# Nanobody swaps against a Thermoprotei nucleotide-binding protein

The target was a nucleotide-binding protein from Thermoprotei.

Target sequence: MQRKKTLRVLFDTNFLLLPARYNLNIIEGIADLLNSPYEPVVLYSTIRELRKLAERGGKIGRFSRLALKICEKLVILNDAEIEGDVDQKIVELATKLGLIVATNDVELRRKLREKGVSVIFFREKDRRLDIEGDPYYNK

Starting nanobody, numbered sequentially along the chain: EVQLVESGGGVVQPGGSLRLSCVASRIDFDFYNMAWYRQTPGNQRDWLATIKNSGRTRYADSVKGRFTVSRDNAKNTVYLQMNSLRPEDTALYYCRDSLGFYWGQGTLVTVSS

The predicted pose of the binder on its target:
Amino acid sequence: MQRKKTLRVLFDTNFLLLPARYNLNIIEGIADLLNSPYEPVVLYSTIRELRKLAERGGKIGRFSRLALKICEKLVILNDAEIEGDVDQKIVELATKLGLIVATNDVELRRKLREKGVSVIFFREKDRRLDIEGDPYYNK
Amino acid sequence: EVQLVESGGGVVQPGGSLRLSCVASRIDFDFYNMAWYRQTPGNQRDWLATIKNSGRTRYADSVKGRFTVSRDNAKNTVYLQMNSLRPEDTALYYCRDSLGFYWGQGTLVTVSS
């Protein structure tokens, strides 16, 4: 029996900063990596975090404002009812909803992998996107 | 090359306090989350705390309420304030960047009478 669901990829804060830092098209890059169309999503809490960073001066402020522009193209998941910090919300929602998570935080990646959640990450040394886990395994 | 240098370890009595520092060089510090770990002989390094570039913090249950992580981006420095220290906090303490590529040499904390 074939799967009919579109893959969904949840982006965290540090991953959304990559396009400006490295001149990347993360949306298209992930489609290429998955060899499949997918729905890019973001938590409301992640957008709030980016807004705080966007208030700073220097590169971090500028790159965060560009990340917020990317978020205008994403589906926003409402996480207001979920307790805990943003990383806890990401783990809970990704596990419950079968989301792939795109993140460059090694501790979040470790926690997600313990729960069987596939993780997309950027290898800064090689400037390549990669994935850990089977994106079609989580039914 | 990126370097992370921890300092501030030492010997303290139970119930005492220490403040650890970790200075990062040759890194765009503002873009990285920073974390503290500790290691006892024969064990894996245990995660203790993370501070995000946004300032948001997370703590392991074993240190929540006793340890506070903070950062000073102007000094490329992350701190760990350790209060109410216990003998089981005796360990080699490390900082780490969020990508997991770089470790410091560690700073030793000994909690004993």

All structures and binding changes described here were computed predictions, not laboratory measurements.

## Across the CDR loops

For Ser98→Val in the binder's CDR3, the predicted binding outlook was negative. Neither the starting design nor this variant settled into a reliable pose, so no contact could explain why a branched, nonpolar side chain fared worse than a small hydroxyl-bearing one. Ser98 stayed.

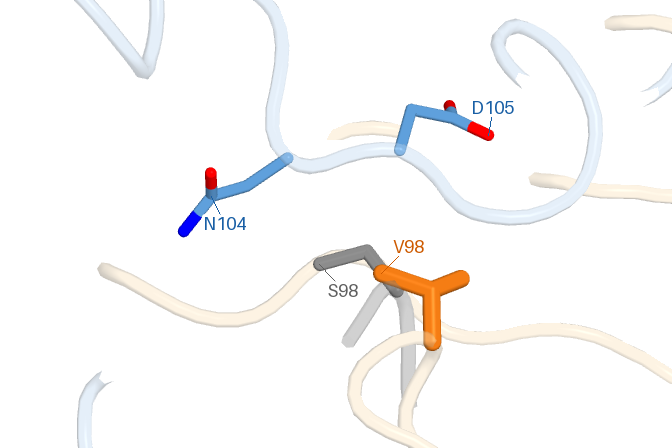
Ser98→Val near target Asn104 and Asp105, with the old side chain in gray, the new one in orange and target residues in blue. Here and below, any dashes link polar atoms that lie close in one sampled model; the text goes by what most predictions agree on, which may be fewer bonds.

Judged against the starting design, Asp30→Asn in CDR1 conferred essentially no change in predicted binding. The swap removed a negative charge while preserving size, but the binder's placement remained uncertain, and Asp30 was retained.

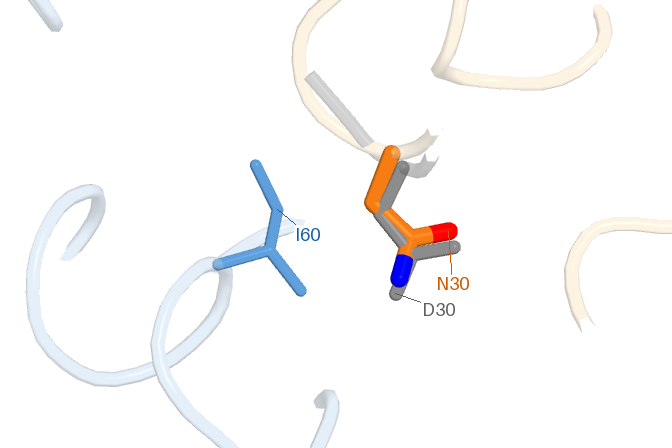
Asp30→Asn beside target Ile60.

Phe31→Trp in CDR1, set against the starting design, was predicted to bind more weakly. It enlarged an aromatic side chain, but without a dependable pose the loss could not be traced to any contact. The swap was dropped.

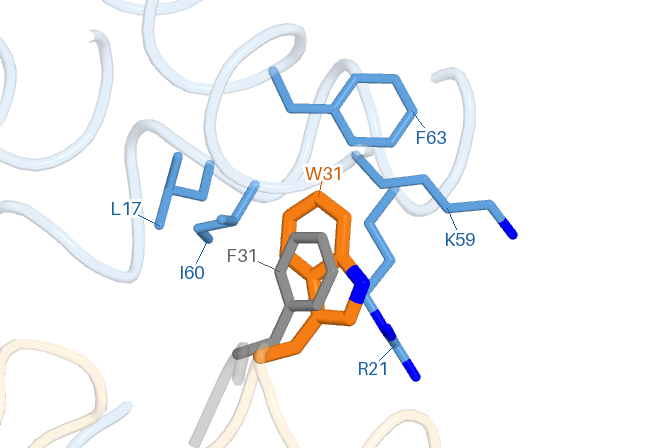
Phe31→Trp with target Leu17, Arg21, Lys59, Ile60 and Phe63.

Asn53→Arg in CDR2 was modelled as a probable impairment on the target. A short, neutral amide became a long, positive side chain, and again neither pose was certain enough to interpret. The starting design remained the best so far.

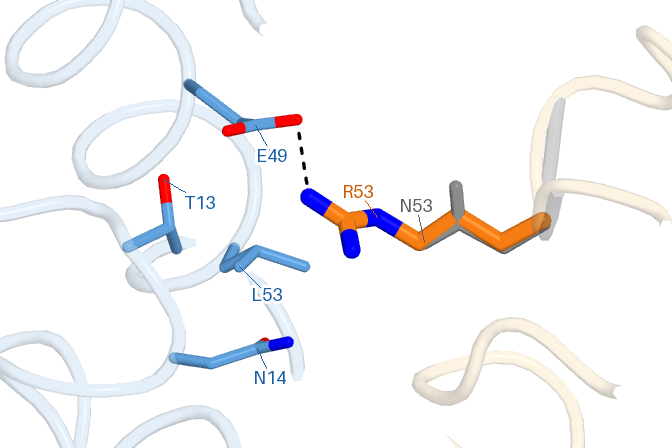
Asn53→Arg, with the old binder overlaid on the new pose, near target Thr13, Asn14, Glu49 and Leu53.

By prediction, Phe101→Leu in CDR3 would make binding far stronger. The binder now had an interpretable pose, yet Leu101 made no consistent contact with the target, so direct contacts did not explain the gain. The smaller side chain may have let CDR3 adopt a more suitable shape. This variant became the best design so far.

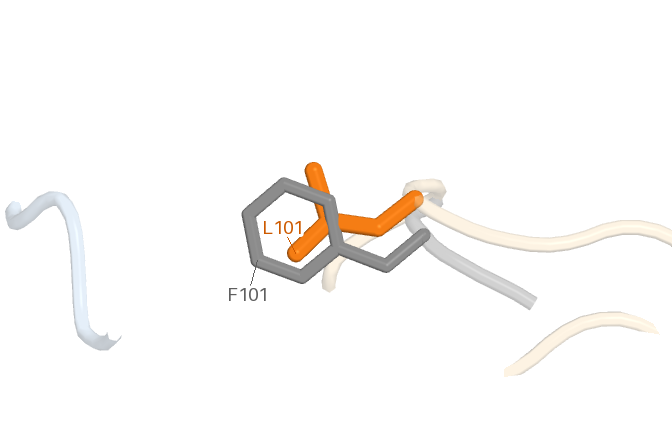
Phe101→Leu, with no target residue near enough to be drawn.

## CDR2 and the base of CDR3

The Lys52→Gly variant in CDR2 was computed to be affinity-lowering. Binder Lys52 had formed a salt bridge with target Asp87, whereas glycine held no lasting contact. Binder Asn33 and Asn53 also lost their hydrogen bonds to target Asn14. New salt bridges, from binder Arg56 to target Asp87 and from binder Arg58 to target Asp105, apparently did not compensate. Lysine probably helped position the loop against this acidic surface, and it stayed.

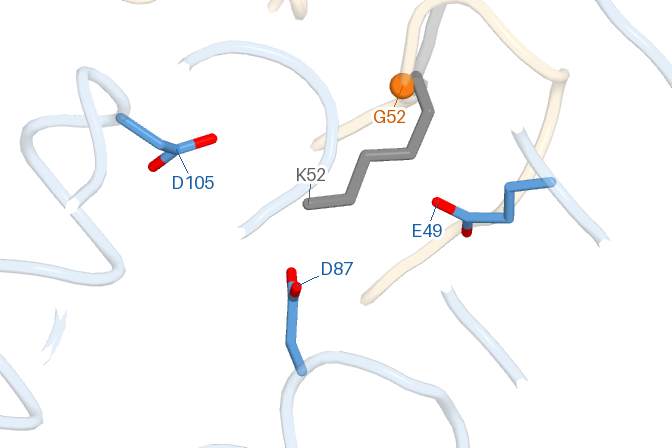
Lys52→Gly with target Glu49, Asp87 and Asp105.

For Arg96→Gln in CDR3, the predicted binding outlook was neutral. Both side chains only grazed target Val106, which suggested that the charge here mattered little. Elsewhere, binder Arg56 gained a salt bridge with target Asp87, while binder Ser98 lost its packing against target Asp105. The swap was not carried forward.

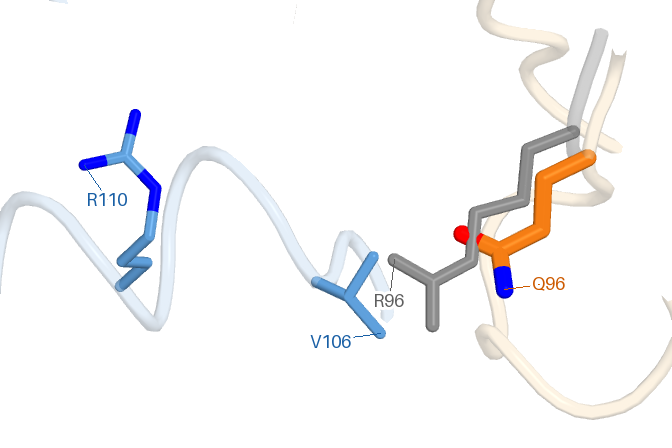
Arg96→Gln near target Val106 and Arg110.

## CDR1 and the middle of CDR3

Judged against the best design so far, Phe31→Trp, now tried alongside Leu101, conferred greatly diminished predicted binding. Binder Phe31 had nestled against target Arg21, Lys59, Ile60 and Phe63, where nonpolar groups and the hydrocarbon stems of basic residues offered a good surface for a ring. With tryptophan, the complex no longer had a reliable pose. The fused rings were plausibly too bulky for this site, and the swap was rejected again.

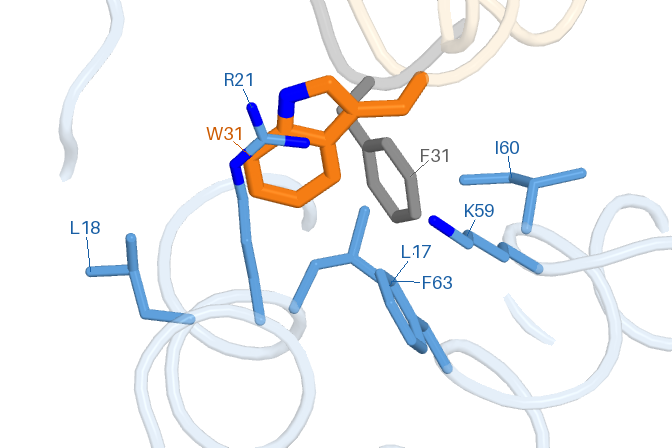
Phe31→Trp among target Leu17, Leu18, Arg21, Lys59, Ile60 and Phe63.

Leu99→Asn in CDR3, versus the best design so far, was predicted to bind far more strongly. Leucine had rested against target Asn104 and Glu124. Asparagine kept the contact with Asn104 and formed a hydrogen bond to Glu124, so an amide of similar size seemed a better match for these polar loop residues.

The interface also shifted elsewhere. Binder Asp30 met target Ile60, and binder Lys52 gained a salt bridge with target Glu49. On the other hand, binder Asn33 and Ser98 lost contacts with target Asp105, binder Ser54 left target Leu53, and binder Arg56 approached the like-charged target Lys52. Asn99 was carried forward with Leu101.

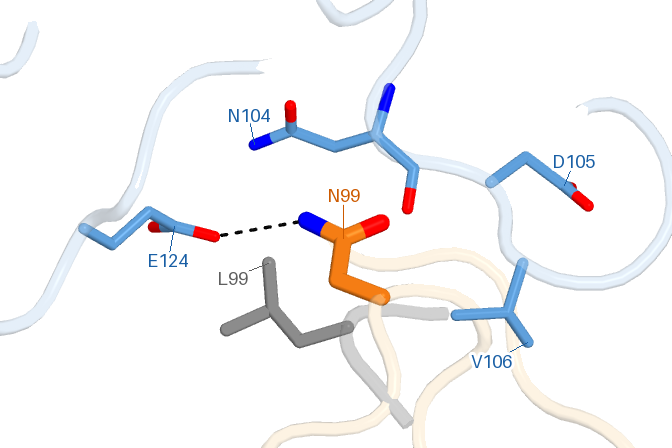
Leu99→Asn with target Asn104, Asp105, Val106 and Glu124.

Asn99→Thr was modelled as a probable impairment. Threonine only brushed target Asn104, Val106 and Glu124, giving up both the packing and the hydrogen bond that asparagine had made. Binder Asp30 also left target Ile60, although other contacts appeared, including binder Tyr32 against target Glu124. Polarity alone seemed insufficient, perhaps because the shorter, branched side chain could not reach its partners. Asn99 stayed.

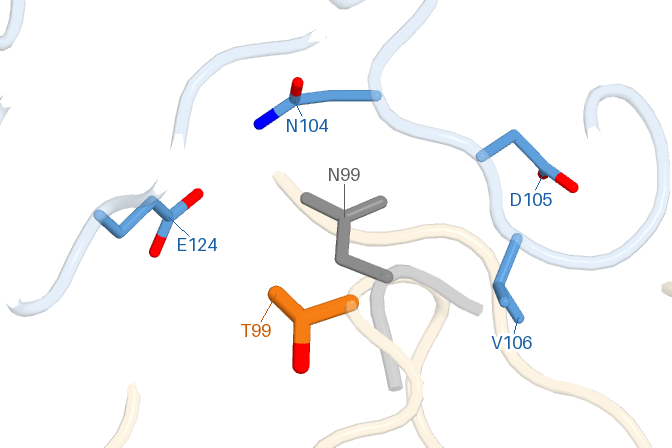
Asn99→Thr with target Asn104, Asp105, Val106 and Glu124.

According to the prediction, Asp30→Ile in CDR1 would make binding weaker. Both side chains lay against target Ile60. The variant even added a backbone hydrogen bond from binder Phe31 to target Asn14 and packing of binder Ser98 against target Asp105, so the contacts did not account for the loss. An acidic residue may have better suited a region that included target Arg56 and Lys59. Asp30 was retained.

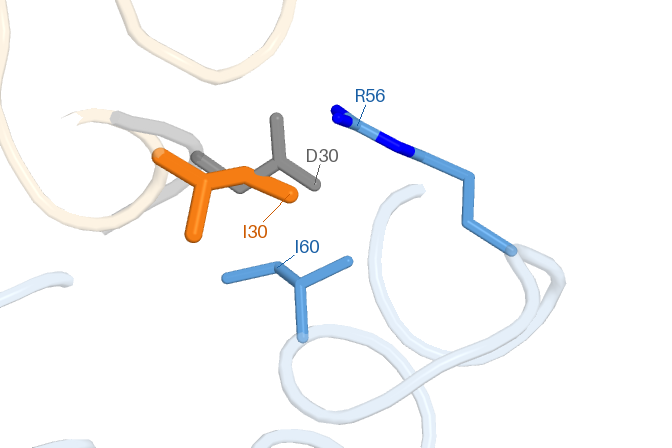
Asp30→Ile near target Arg56 and Ile60.

The Asn99→Tyr variant was computed to be sharply affinity-lowering. Tyrosine leaned on target Asn104 and Glu124 and hydrogen-bonded to target Arg21, but lacked asparagine's hydrogen bond to Glu124. Binder Phe31 and Asn33 gained contacts, while binder Arg58 lost its salt bridge with target Asp87. The large ring may have shifted the binder at the expense of that pairing. Together with leucine and threonine, this result suggested that the position needed both asparagine's polarity and its particular reach. The swap was dropped.

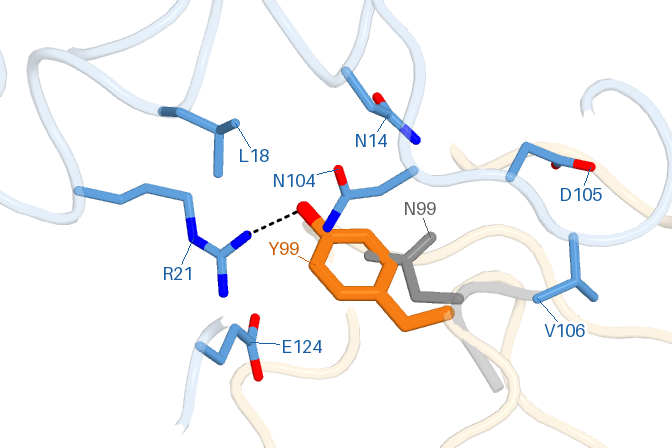
Asn99→Tyr with target Asn14, Leu18, Arg21, Asn104, Asp105, Val106 and Glu124.

## CDR2 and CDR1 against the target's helices

For Asn53→Asp in CDR2, the predicted binding outlook was negative. Asparagine had hydrogen-bonded to target Asn14, sat against target Leu53 and made a backbone hydrogen bond with target Arg56. Aspartate kept only the backbone bond. Despite some new contacts elsewhere, binder Asn33 lost its hydrogen bond to target Asn14, and binder Lys52 lost its salt bridge with target Glu49. The site probably preferred a neutral amide, which can donate hydrogen bonds as a carboxylate cannot. Asn53 stayed.

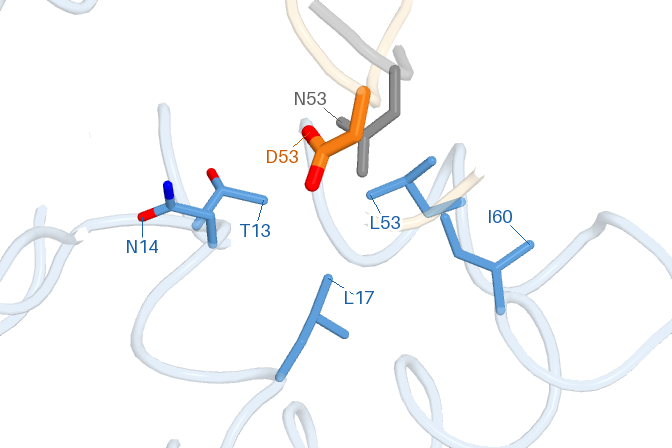
Asn53→Asp with target Thr13, Asn14, Leu17, Leu53 and Ile60.

Judged against the best design so far, Phe31→Tyr conferred improved predicted binding. The ring remained against target Arg21 and Phe63 but traded target Lys59 and Ile60 for Leu17. Binder Asp28 gained a salt bridge with target Arg21, binder Ser54 met target Glu49, and binder Asn99 hydrogen-bonded to target Asn14. In exchange, polar links from binder Tyr32, Asn33 and Lys52 to target Glu124, Asn14 and Glu49, respectively, were lost.

The new hydroxyl had no evident hydrogen-bond partner on the target. The gain may instead have come from reseating CDR1 with a ring that, unlike tryptophan's, still fitted. Tyr31 joined Asn99 and Leu101.

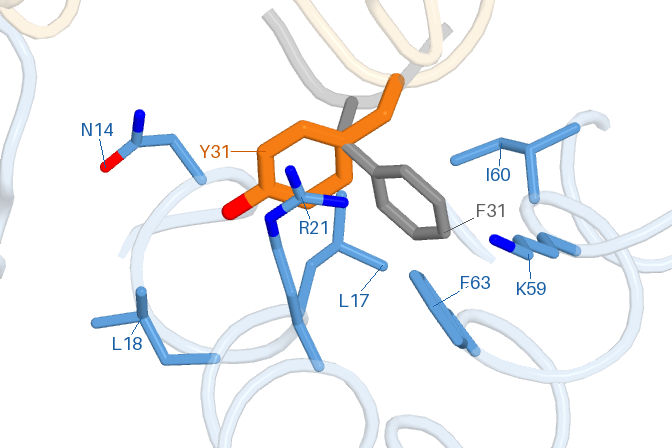
Phe31→Tyr among target Asn14, Leu17, Leu18, Arg21, Lys59, Ile60 and Phe63.

## CDR3 and CDR2 at the rim

Gly100→Met in CDR3, versus the best design so far, was predicted to bind far more weakly. Glycine had lightly touched target Val106, and methionine found no stable partner. Its neighbors suffered as well: binder Asn99 lost its hydrogen bond to target Asn14, and binder Leu101 lost the packing it had by then acquired against target Glu124. Contacts gained in the other loops did not appear to offset this. Glycine's small size or backbone freedom probably supported the shape of CDR3, and it was kept.

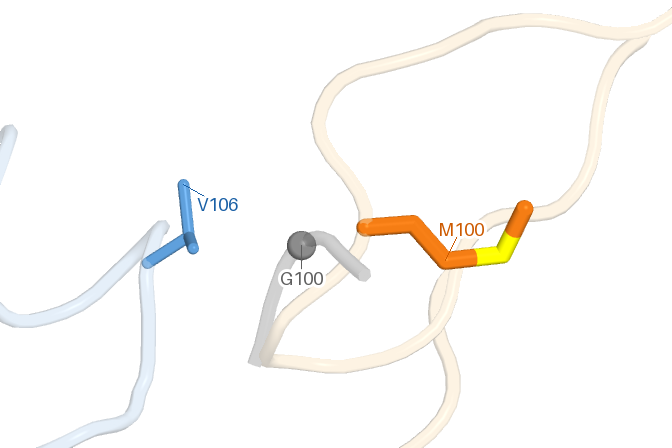
Gly100→Met near target Val106.

Arg56→Ser in the binder's CDR2 was modelled as a probable wash. Arginine had only skimmed target Glu49 and Val86, and serine made no persistent contact. Binder Lys52 regained its salt bridge with target Glu49, while binder Tyr32 lost its packing against target Arg21. The position seemed to contribute little, and the swap was not adopted.

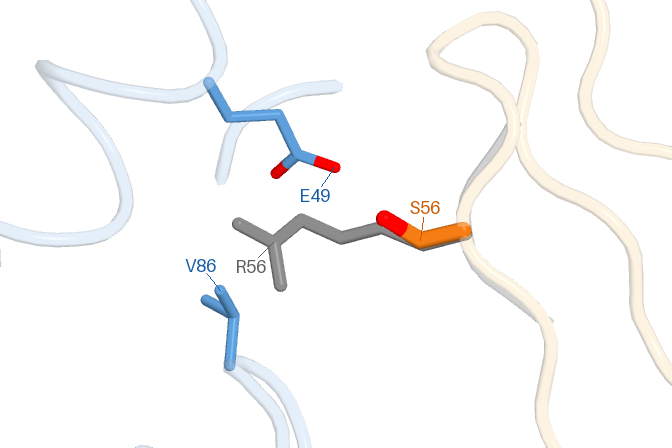
Binder Arg56→Ser near target Glu49 and Val86.

## The whole interface

The best design overall carried Phe31→Tyr, Leu99→Asn and Phe101→Leu. It was predicted to bind far better than the starting nanobody, with a confidently modelled interface.

Final sequence: EVQLVESGGGVVQPGGSLRLSCVASRIDFDYYNMAWYRQTPGNQRDWLATIKNSGRTRYADSVKGRFTVSRDNAKNTVYLQMNSLRPEDTALYYCRDSNGLYWGQGTLVTVSS

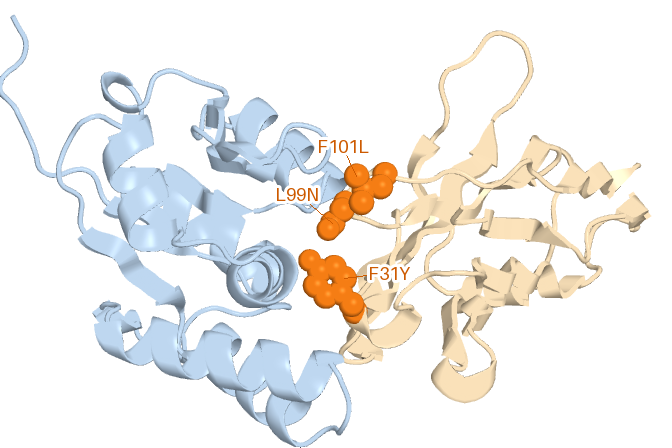
The final complex, with the target in pale blue, the binder in pale orange and side chains that differ from the start as orange spheres.

In CDR1, the predictions favored a single aromatic ring at position 31, preferably tyrosine, against target Leu17, Arg21 and Phe63. Around it, binder Asp28 formed salt bridges with target Arg21 and Lys59, and binder Tyr32 hydrogen-bonded to Arg21. Position 30 did better with aspartate than isoleucine, despite lying against target Ile60.

In CDR2, they favored a positive Lys52 facing target Asp87 and a neutral Asn53 beside target Leu53. Binder Arg58 also paired with target Asp87, binder Ser54 hydrogen-bonded to target Glu49, and framework Tyr37 and Trp47 engaged target Glu107, although none of these was varied.

In CDR3, they favored a compact amide at position 99 near target Asn14 and Asn104, glycine at 100, and leucine over phenylalanine at 101. Removing the charge at binder position 56 or 96 made little predicted difference.

The predictions argued against extra bulk in the form of Trp31, Tyr99 or Met100, and against branched Thr99 or the removal of the Lys52 side chain. They also disfavored either charge at binder position 53 and valine at 98, though Arg53 and Val98 were tried only before a reliable pose had emerged.